The starting design is a nanobody modelled against a bacterial response regulator, with its CDR2, CDR3 and part of its framework lying across the target's helices and neighbouring loops.

Target: MTSEAKRILVIEDDQQVRKLFQVKLSRLGYVVDEASDGNEGLSSCQKNRYDLVITDLVMPEKEGIETIIELKKDYSDIKIIAISGGGRLDPSNYLNIAKKLGANRVFTKPVEWDQMIEAVEKLTSEA

Starting nanobody: QVKLEESGGGLVQAGGSLRLSCAASERFAMSDATAWFRQAPGAEREFVAVILGRRDRAYYADSVKGRFTISRDNAKVTVYLQMNNLKREDTAVYFCAVFIKRRSGGQMPVATYWGQGTQVTVSS

The two are predicted to dock like this:
């Protein structure tokens, strides 16, 4: 059993996006769990300890902003990456709200994978 | 298409109170997230408060927590910002913003609409 493997939770309702994160991060050596909404994600955090949570802000059942706040309330040292966007609309101000309320980094979709991986590495290596 | 109208700004002495209003032209505009931002002279626009559509959950920037309250009146399609115990650093133009989830090919991108702003000036 290695204590060095970092554990990441991906909360995303779009199955294709969720699987893309799972595949890319698993190939880098992370243990990756998946959730399809914020409530499932919060339940997963009760059962496992995560070094990083990656969450979509815009999901049908629970707002990602609410998920971020509840995570930081219950796990004050947890690291959070928030993602949002898609299409031709600019979600940057909505992502700014997420950052002010507890997200460590924010990205618009589609994510720039080099920057995402750099952020994941930085946030999971911080004690 | 979505129009937002802020009102309620003005000049107030430190320690005083103001209530800002943001009325939307369309009911759907306030069904997701509505927020207040502010911009002081020479500064970047900053987040103040947000109210989320379901269950009206409200969240605040640290600088205003405990002094400001965001609320919604669904019948009037209006969001309020009650500002108590005002300080000189609260002087700014206050902007209402709505963030509307739009379905687009199985994705839900966010459309953002802004009001024109209302001036709040806190004197000593």

Numbering runs sequentially along each chain, without an antibody scheme. All structures and outcomes here come from prediction rather than measurement.

The binder's Phe37, Phe47, Val50 and Phe99 gather around target Ile97, while Leu52 and Tyr59 of CDR2 lie along the helix carrying target Ile65, Glu66 and Ile69. From CDR3, Lys101, Met108 and Val110 all rest on target Val58. Lys101 also forms a salt bridge with target Glu63 and a hydrogen bond to the backbone of target Met59. Each trial modifies the best design so far, which I'll call the reference.

Trial 1 pairs Tyr59 to Arg with Ala111 to Leu, and the prediction is a large loss in affinity. Tyr59 normally lies against target Glu66, Ile69 and Leu101, while Ala111 just grazes target Leu89. The variant cannot be placed reliably, so there are no new contacts to read. Arginine might suit the glutamate but be unwelcome beside two hydrophobic side chains, although the bulkier Leu111 could also be responsible.

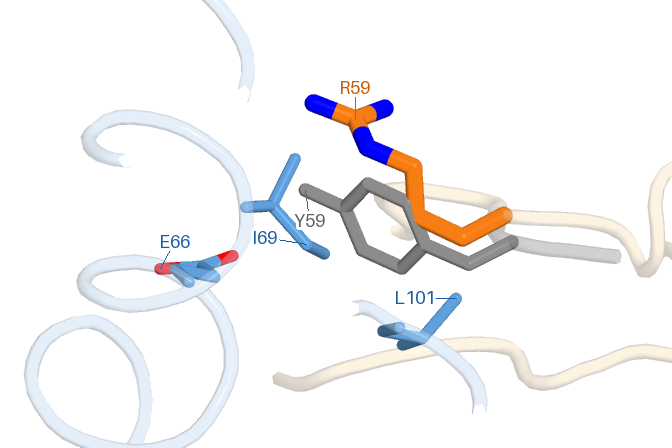
Tyr59 to Arg beside target Glu66, Ile69 and Leu101, with the old side chain in gray, the new one in orange and target residues in blue. These views use one predicted model apiece and draw its polar contacts as dashes; the discussion ignores those that don't recur across predictions.

For Arg54 to Leu with Tyr59 to His in trial 2, predicted binding is about unchanged, and the reference stays. Arg54 has no lasting contact, and leucine there only brushes target Glu61. His59 gives up target Glu66 but still covers Ile69 and Leu101, which suggests that the hydrophobic pair is the more useful part of this contact.

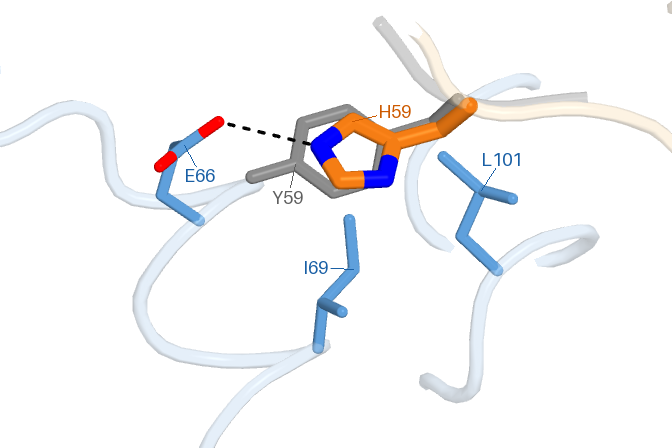
Tyr59 to His with target Glu66, Ile69 and Leu101.

Trial 3 makes two CDR2 replacements, Val50 to Tyr and Leu52 to Arg, and in the model it binds far less favorably than the reference. Val50 sits on target Ile97, and Leu52 spans target Glu63, Ile65 and Glu66. No dependable binding mode emerges for the variant. Tyrosine may crowd the cluster around Ile97, and arginine may cover Ile65 poorly despite the nearby acids.

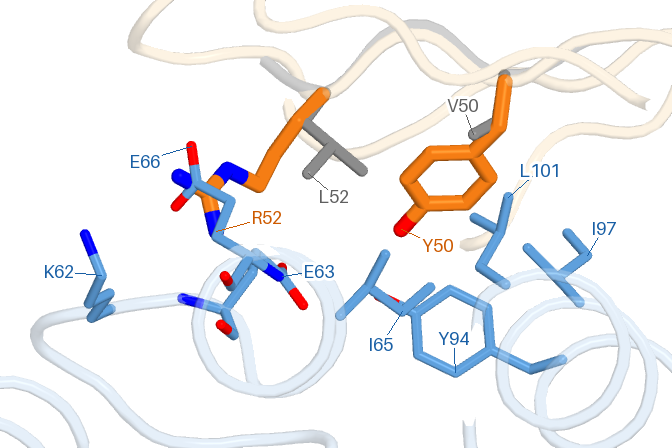
Val50 to Tyr and Leu52 to Arg, laid onto the earlier pose near target Glu63, Ile65, Glu66 and Ile97.

With Val50 to Leu, Leu52 to Gln and Phe99 to Leu in trial 4, predicted binding weakens sharply. The reference uses Phe99 to cover target Asn93, Tyr94 and Ile97, so two of these replacements reshape the surface meeting Ile97, while the third puts a polar amide by target Ile65. Any of them could spoil the fit, and the complex is too uncertain to say which.

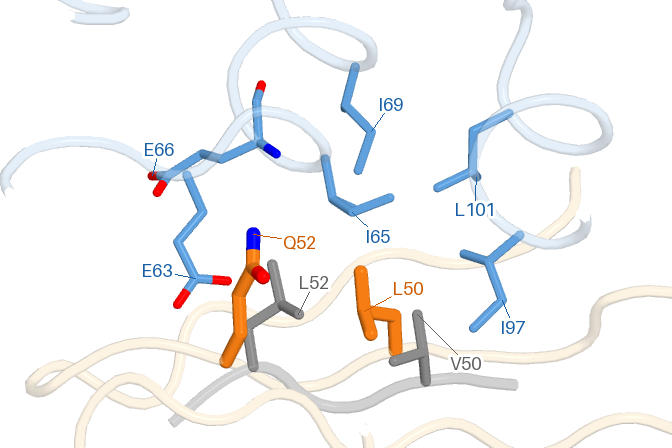
Val50 to Leu and Leu52 to Gln among target Ile65, Glu66, Ile69 and Ile97.

In trial 5, Ala35 to Gly with Lys101 to Phe is a long step backward in predicted binding. Ala35, in CDR1, makes only glancing contact with target Ile97. The lysine seems the likelier cause, since phenylalanine can reproduce neither its hydrogen bond to target Met59 nor its salt bridge to Glu63. Glycine could also loosen the fold, and there is no trustworthy pose to check.

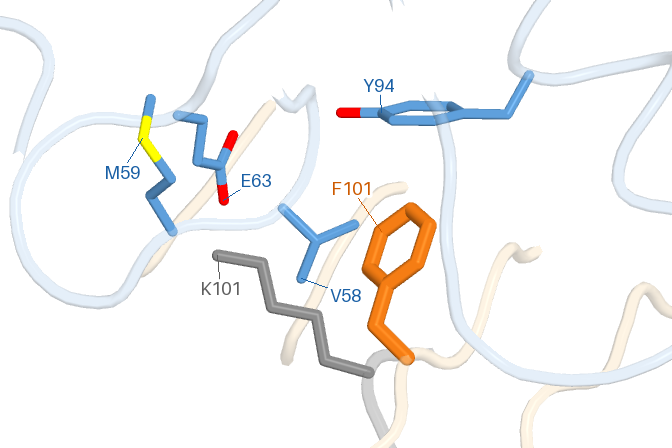
Lys101 to Phe with target Val58, Met59, Glu63 and Tyr94.

Trial 6, Phe99 to Trp with Arg102 to Glu, gives a large computed loss in affinity. Arg102 has no regular partner on the target, whereas Phe99 is tucked against target Asn93, Tyr94 and Ile97. The variant finds no convincing placement. The larger indole may not fit, though the charge reversal in CDR3 cannot be excluded.

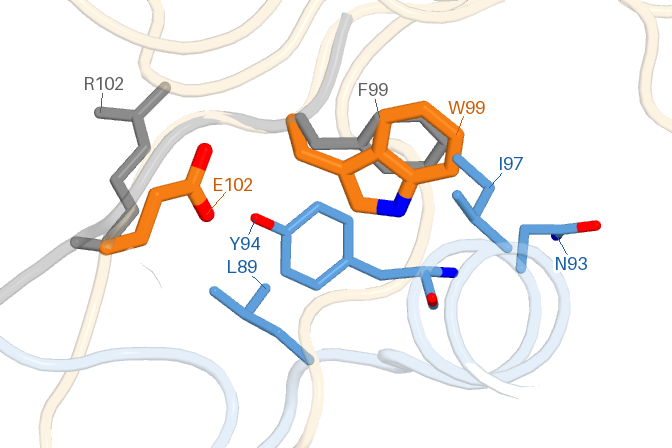
Phe99 to Trp and Arg102 to Glu, overlaid on the earlier pose with target Leu89, Asn93, Tyr94 and Ile97.

For Ala35 to Asp with Val110 to Asp in trial 7, the prediction is much weaker binding than the reference. Ala35 borders target Ile97, and Val110 nestles against target Val58 and Tyr94. The new contacts cannot be assigned, but burying carboxylates against these uncharged residues would probably cost hydration with little in return.

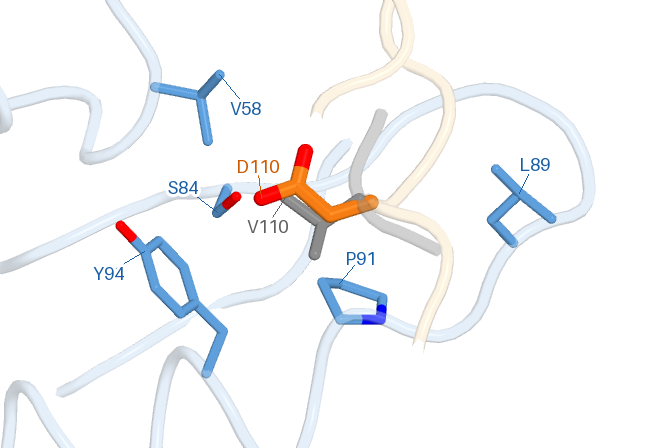
Val110 to Asp, placed on the earlier pose near target Val58, Leu89 and Tyr94.

Trial 8 combines Val110 to Leu with Ala111 to Asp, and the modelled variant binds more favorably than the reference. Leu110 keeps target Val58 and Tyr94 covered with a larger hydrophobic group. Where alanine only skimmed target Leu89, Asp111 lies against target Arg88, forming a salt bridge and a hydrogen bond to its backbone. Binder Tyr113 also settles onto Leu89. The charge pair is an appealing explanation, but the replacements are not tested apart. Both are carried forward.

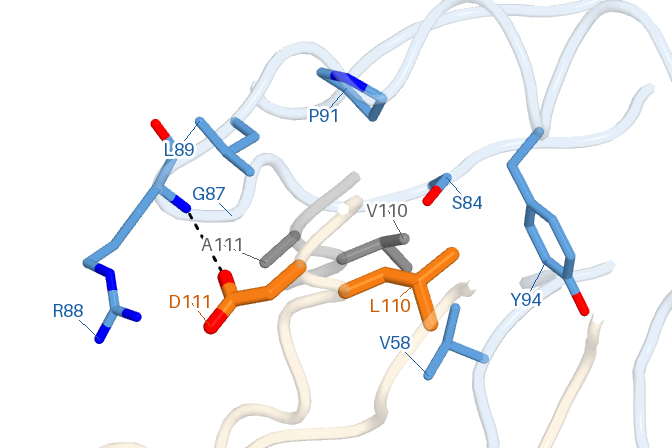
Val110 to Leu and Ala111 to Asp with target Val58, Arg88, Leu89 and Tyr94.

With Val50 to Arg and Tyr113 to Phe in trial 9, predicted binding falls steeply. No reliable complex is found, leaving two plausible causes. Arginine brings a long, charged side chain to the spot where valine meets target Ile97, and phenylalanine lacks the hydroxyl that Tyr113 probably uses for its hydrogen bond to target Arg88.

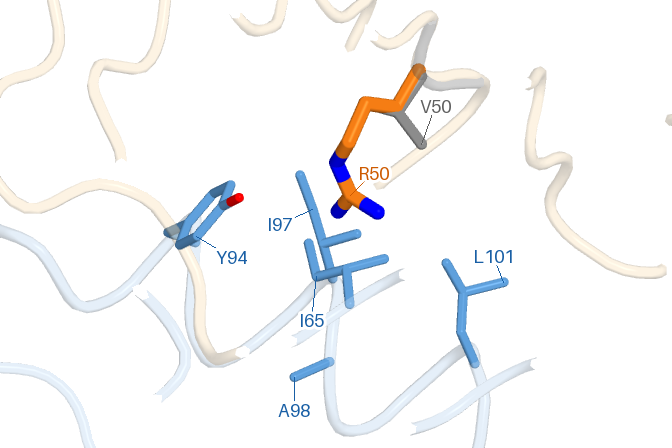
Val50 to Arg, laid onto the earlier pose among target Ile65, Tyr94, Ile97 and Leu101.

In trial 10, the combination of Leu52 to Ile, Arg102 to Glu and Pro109 to Val is neither a clear gain nor a loss in predicted binding. Ile52 retains leucine's contacts with target Glu63, Ile65 and Glu66. Glu102 turns a like-charge encounter with target Arg88 into a salt bridge. Val109 meets target Gly86 and Gly87 more fully than proline does, and binder Leu110 gains a backbone hydrogen bond to Gly87. These contacts don't explain the flat result, and none of the replacements is kept from this trial.

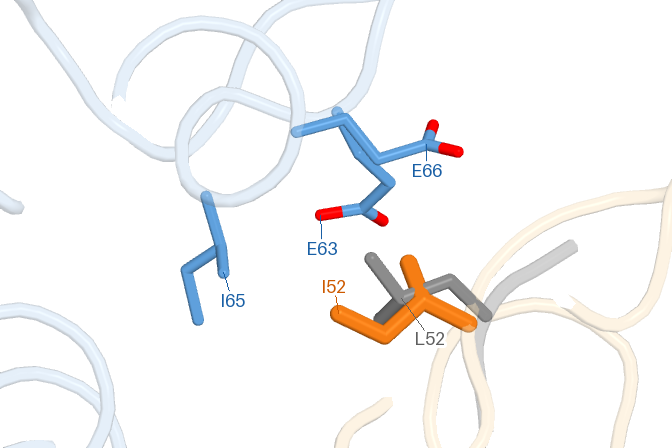
Leu52 to Ile beside target Glu63, Ile65 and Glu66.

Trial 11, Phe99 to Gln with Leu110 to Asp, shows a large predicted loss in affinity. In the reference both side chains touch target Tyr94, with Phe99 also reaching target Ile97 and Leu110 reaching target Val58. The variant's position is unresolved, but making both polar would presumably strip much of the hydrophobic cover from this patch.

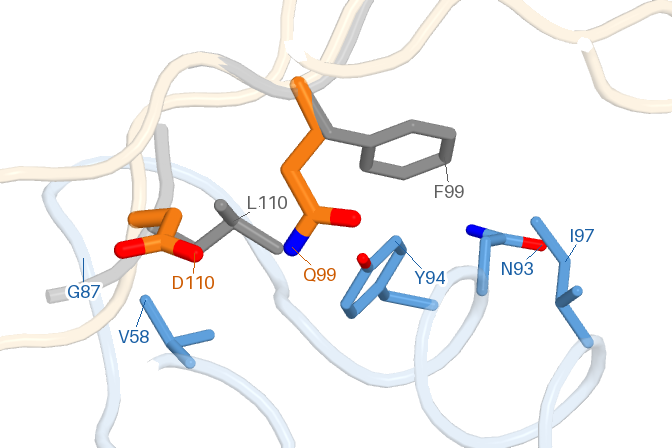
Phe99 to Gln and Leu110 to Asp, overlaid on the earlier pose with target Val58, Tyr94 and Ile97.

For Ala33 to Pro, Gln107 to Lys and Pro109 to Val in trial 12, predicted binding is improved. In CDR1, Pro33 presses against target Glu63 and Tyr94, where alanine hardly reached Tyr94. Lys107 edges up to target Asp14, whereas glutamine had no stable partner. Val109 rests on target Gly87, again accompanied by the backbone hydrogen bond from Leu110. Binder Asp32 loses its unfavorable closeness to Glu63, and Tyr113 comes off target Leu89. The credit cannot be divided, and all three replacements enter the reference.

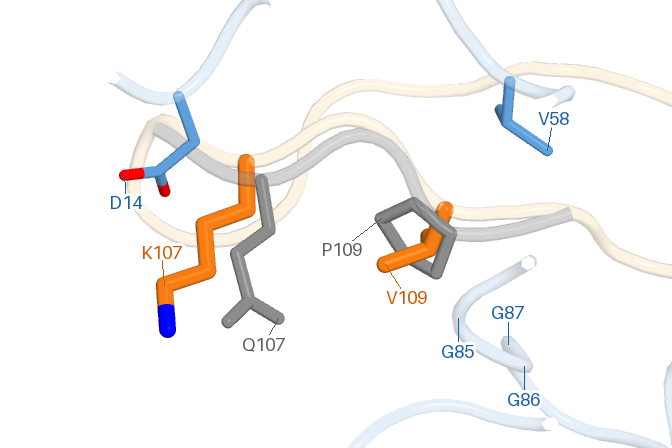
Gln107 to Lys and Pro109 to Val with target Asp14, Val58, Gly86 and Gly87.

Trial 13 changes Asp56 to Ala and Ala58 to Gly, and the variant is computed to bind more favorably than the reference. Neither CDR2 position holds a target contact before or after. Two salt bridges actually disappear, from binder Arg57 to target Glu70 and from binder Lys101 to target Glu63, so the contacts don't account for the gain. Removing a negative charge near an acidic surface might help, as might a more flexible backbone. Both replacements are kept.

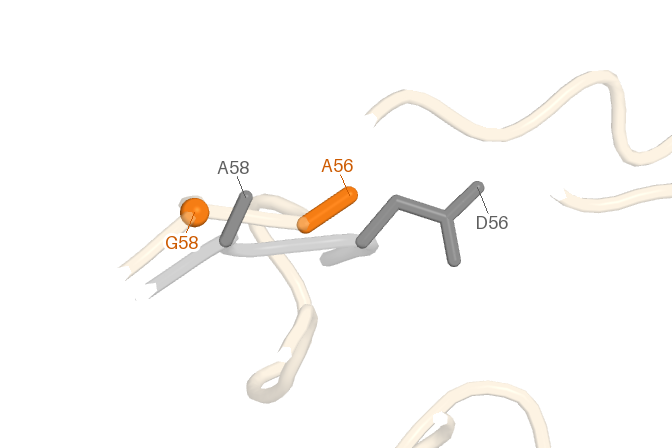
Asp56 to Ala and Ala58 to Gly, with no target residue near enough to draw.

With Leu52 to His and Lys107 to Arg in trial 14, modelled binding weakens greatly. His52 still touches target Glu66 and adds a hydrogen bond to it, but loses leucine's contact with Ile65. Lys107 forms a salt bridge with target Asp14 in the current reference, while Arg107 holds no steady contact despite having the same charge. One new hydrogen bond apparently fails to repay those losses.

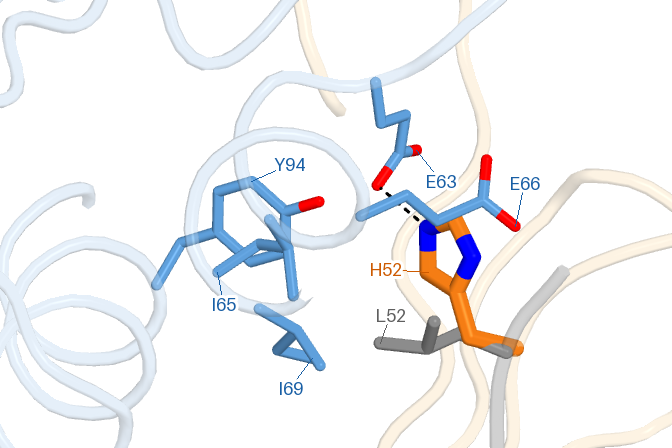
Leu52 to His near target Glu63, Ile65, Glu66 and Ile69.

In trial 15, Tyr59 to Leu with Met108 to Tyr is a predicted step backward from the reference. The partners stay the same: target Ile69 and Leu101 for position 59, and target Val58 and Pro60 for position 108. That leaves the loss unexplained, although a flat ring at 59 or a flexible methionine at 108 may simply fit better.

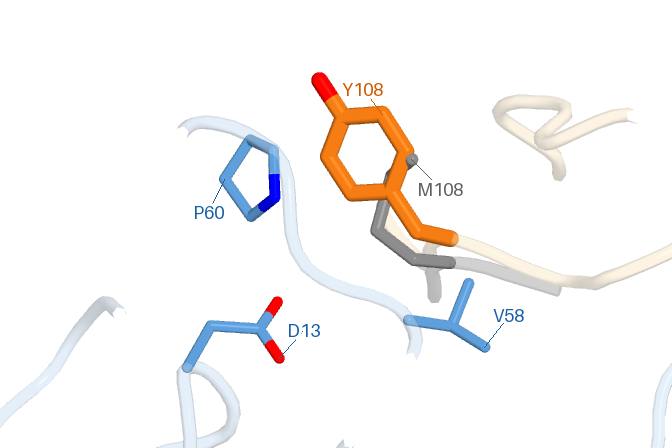
Met108 to Tyr with target Asp13, Val58 and Pro60.

Trial 16, Gly53 to Leu with Tyr59 to Trp, gives a computed loss in affinity. Leu53 loses glycine's faint contact with target Glu66, while Trp59 keeps target Ile69 and Leu101. Binder Arg54 and Arg55 gain salt bridges to Glu66, though Arg55 also nears the like-charged target Lys62. Meanwhile binder Phe47 leaves Leu101 and Leu52 leaves target Ile65. CDR2 seems to shift, trading hydrophobic contacts for less useful charge pairs, and the reference stands.

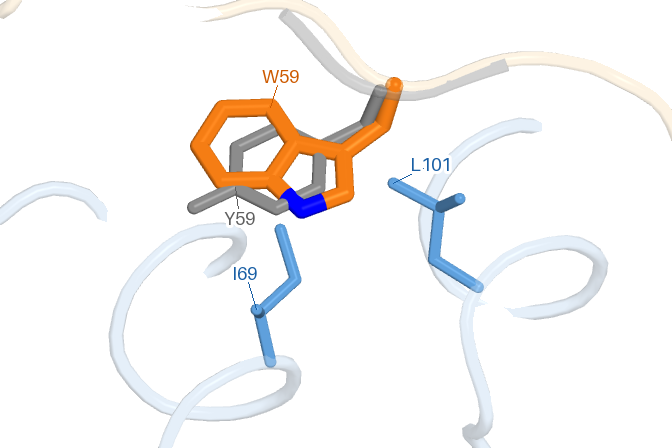
Tyr59 to Trp beside target Ile69 and Leu101.

The best design overall comes from trial 13 and carries Ala33 to Pro, Asp56 to Ala, Ala58 to Gly, Gln107 to Lys, Pro109 to Val, Val110 to Leu and Ala111 to Asp. It is predicted to bind far better than the start, with moderate confidence in the modelled interface.

Final nanobody: QVKLEESGGGLVQAGGSLRLSCAASERFAMSDPTAWFRQAPGAEREFVAVILGRRARGYYADSVKGRFTISRDNAKVTVYLQMNNLKREDTAVYFCAVFIKRRSGGKMVLDTYWGQGTQVTVSS

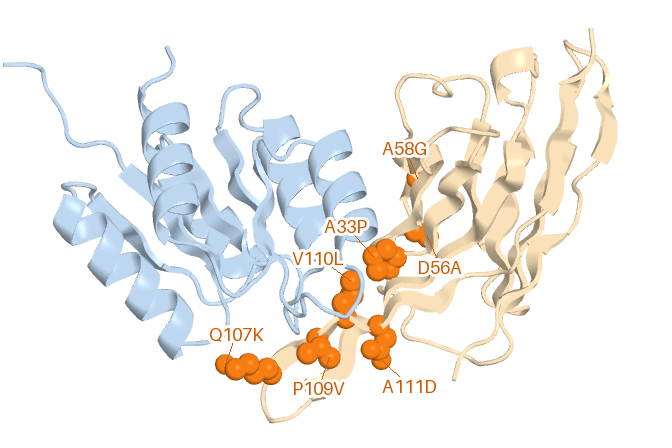
The whole final complex, with the target in pale blue, the binder in pale orange and side chains that differ from the start as orange spheres.

For this target, the predictions favor a closely fitted hydrophobic centre. That means keeping binder Phe37, Phe47, a compact Val50 and Phe99 around target Ile97, with leucine or isoleucine at 52 against target Ile65. Tyrosine at 59 suits target Ile69 and Leu101, and histidine appears tolerated. Around target Val58, the favored set is Met108, Leu110 and Lys101, whose hydrogen bond to target Met59 persists even when its salt bridge goes.

At the rim, predicted gains come with Asp111 facing target Arg88, Lys107 facing target Asp14, Val109 on target Gly87, Pro33 by target Glu63, and small neutral residues at binder positions 56 and 58, though each arrives with other replacements. The predictions argue against polar or charged groups in the hydrophobic centre, extra bulk at 50 or 99, and giving up the contacts with target Ile65 or Leu101 for another salt bridge or hydrogen bond.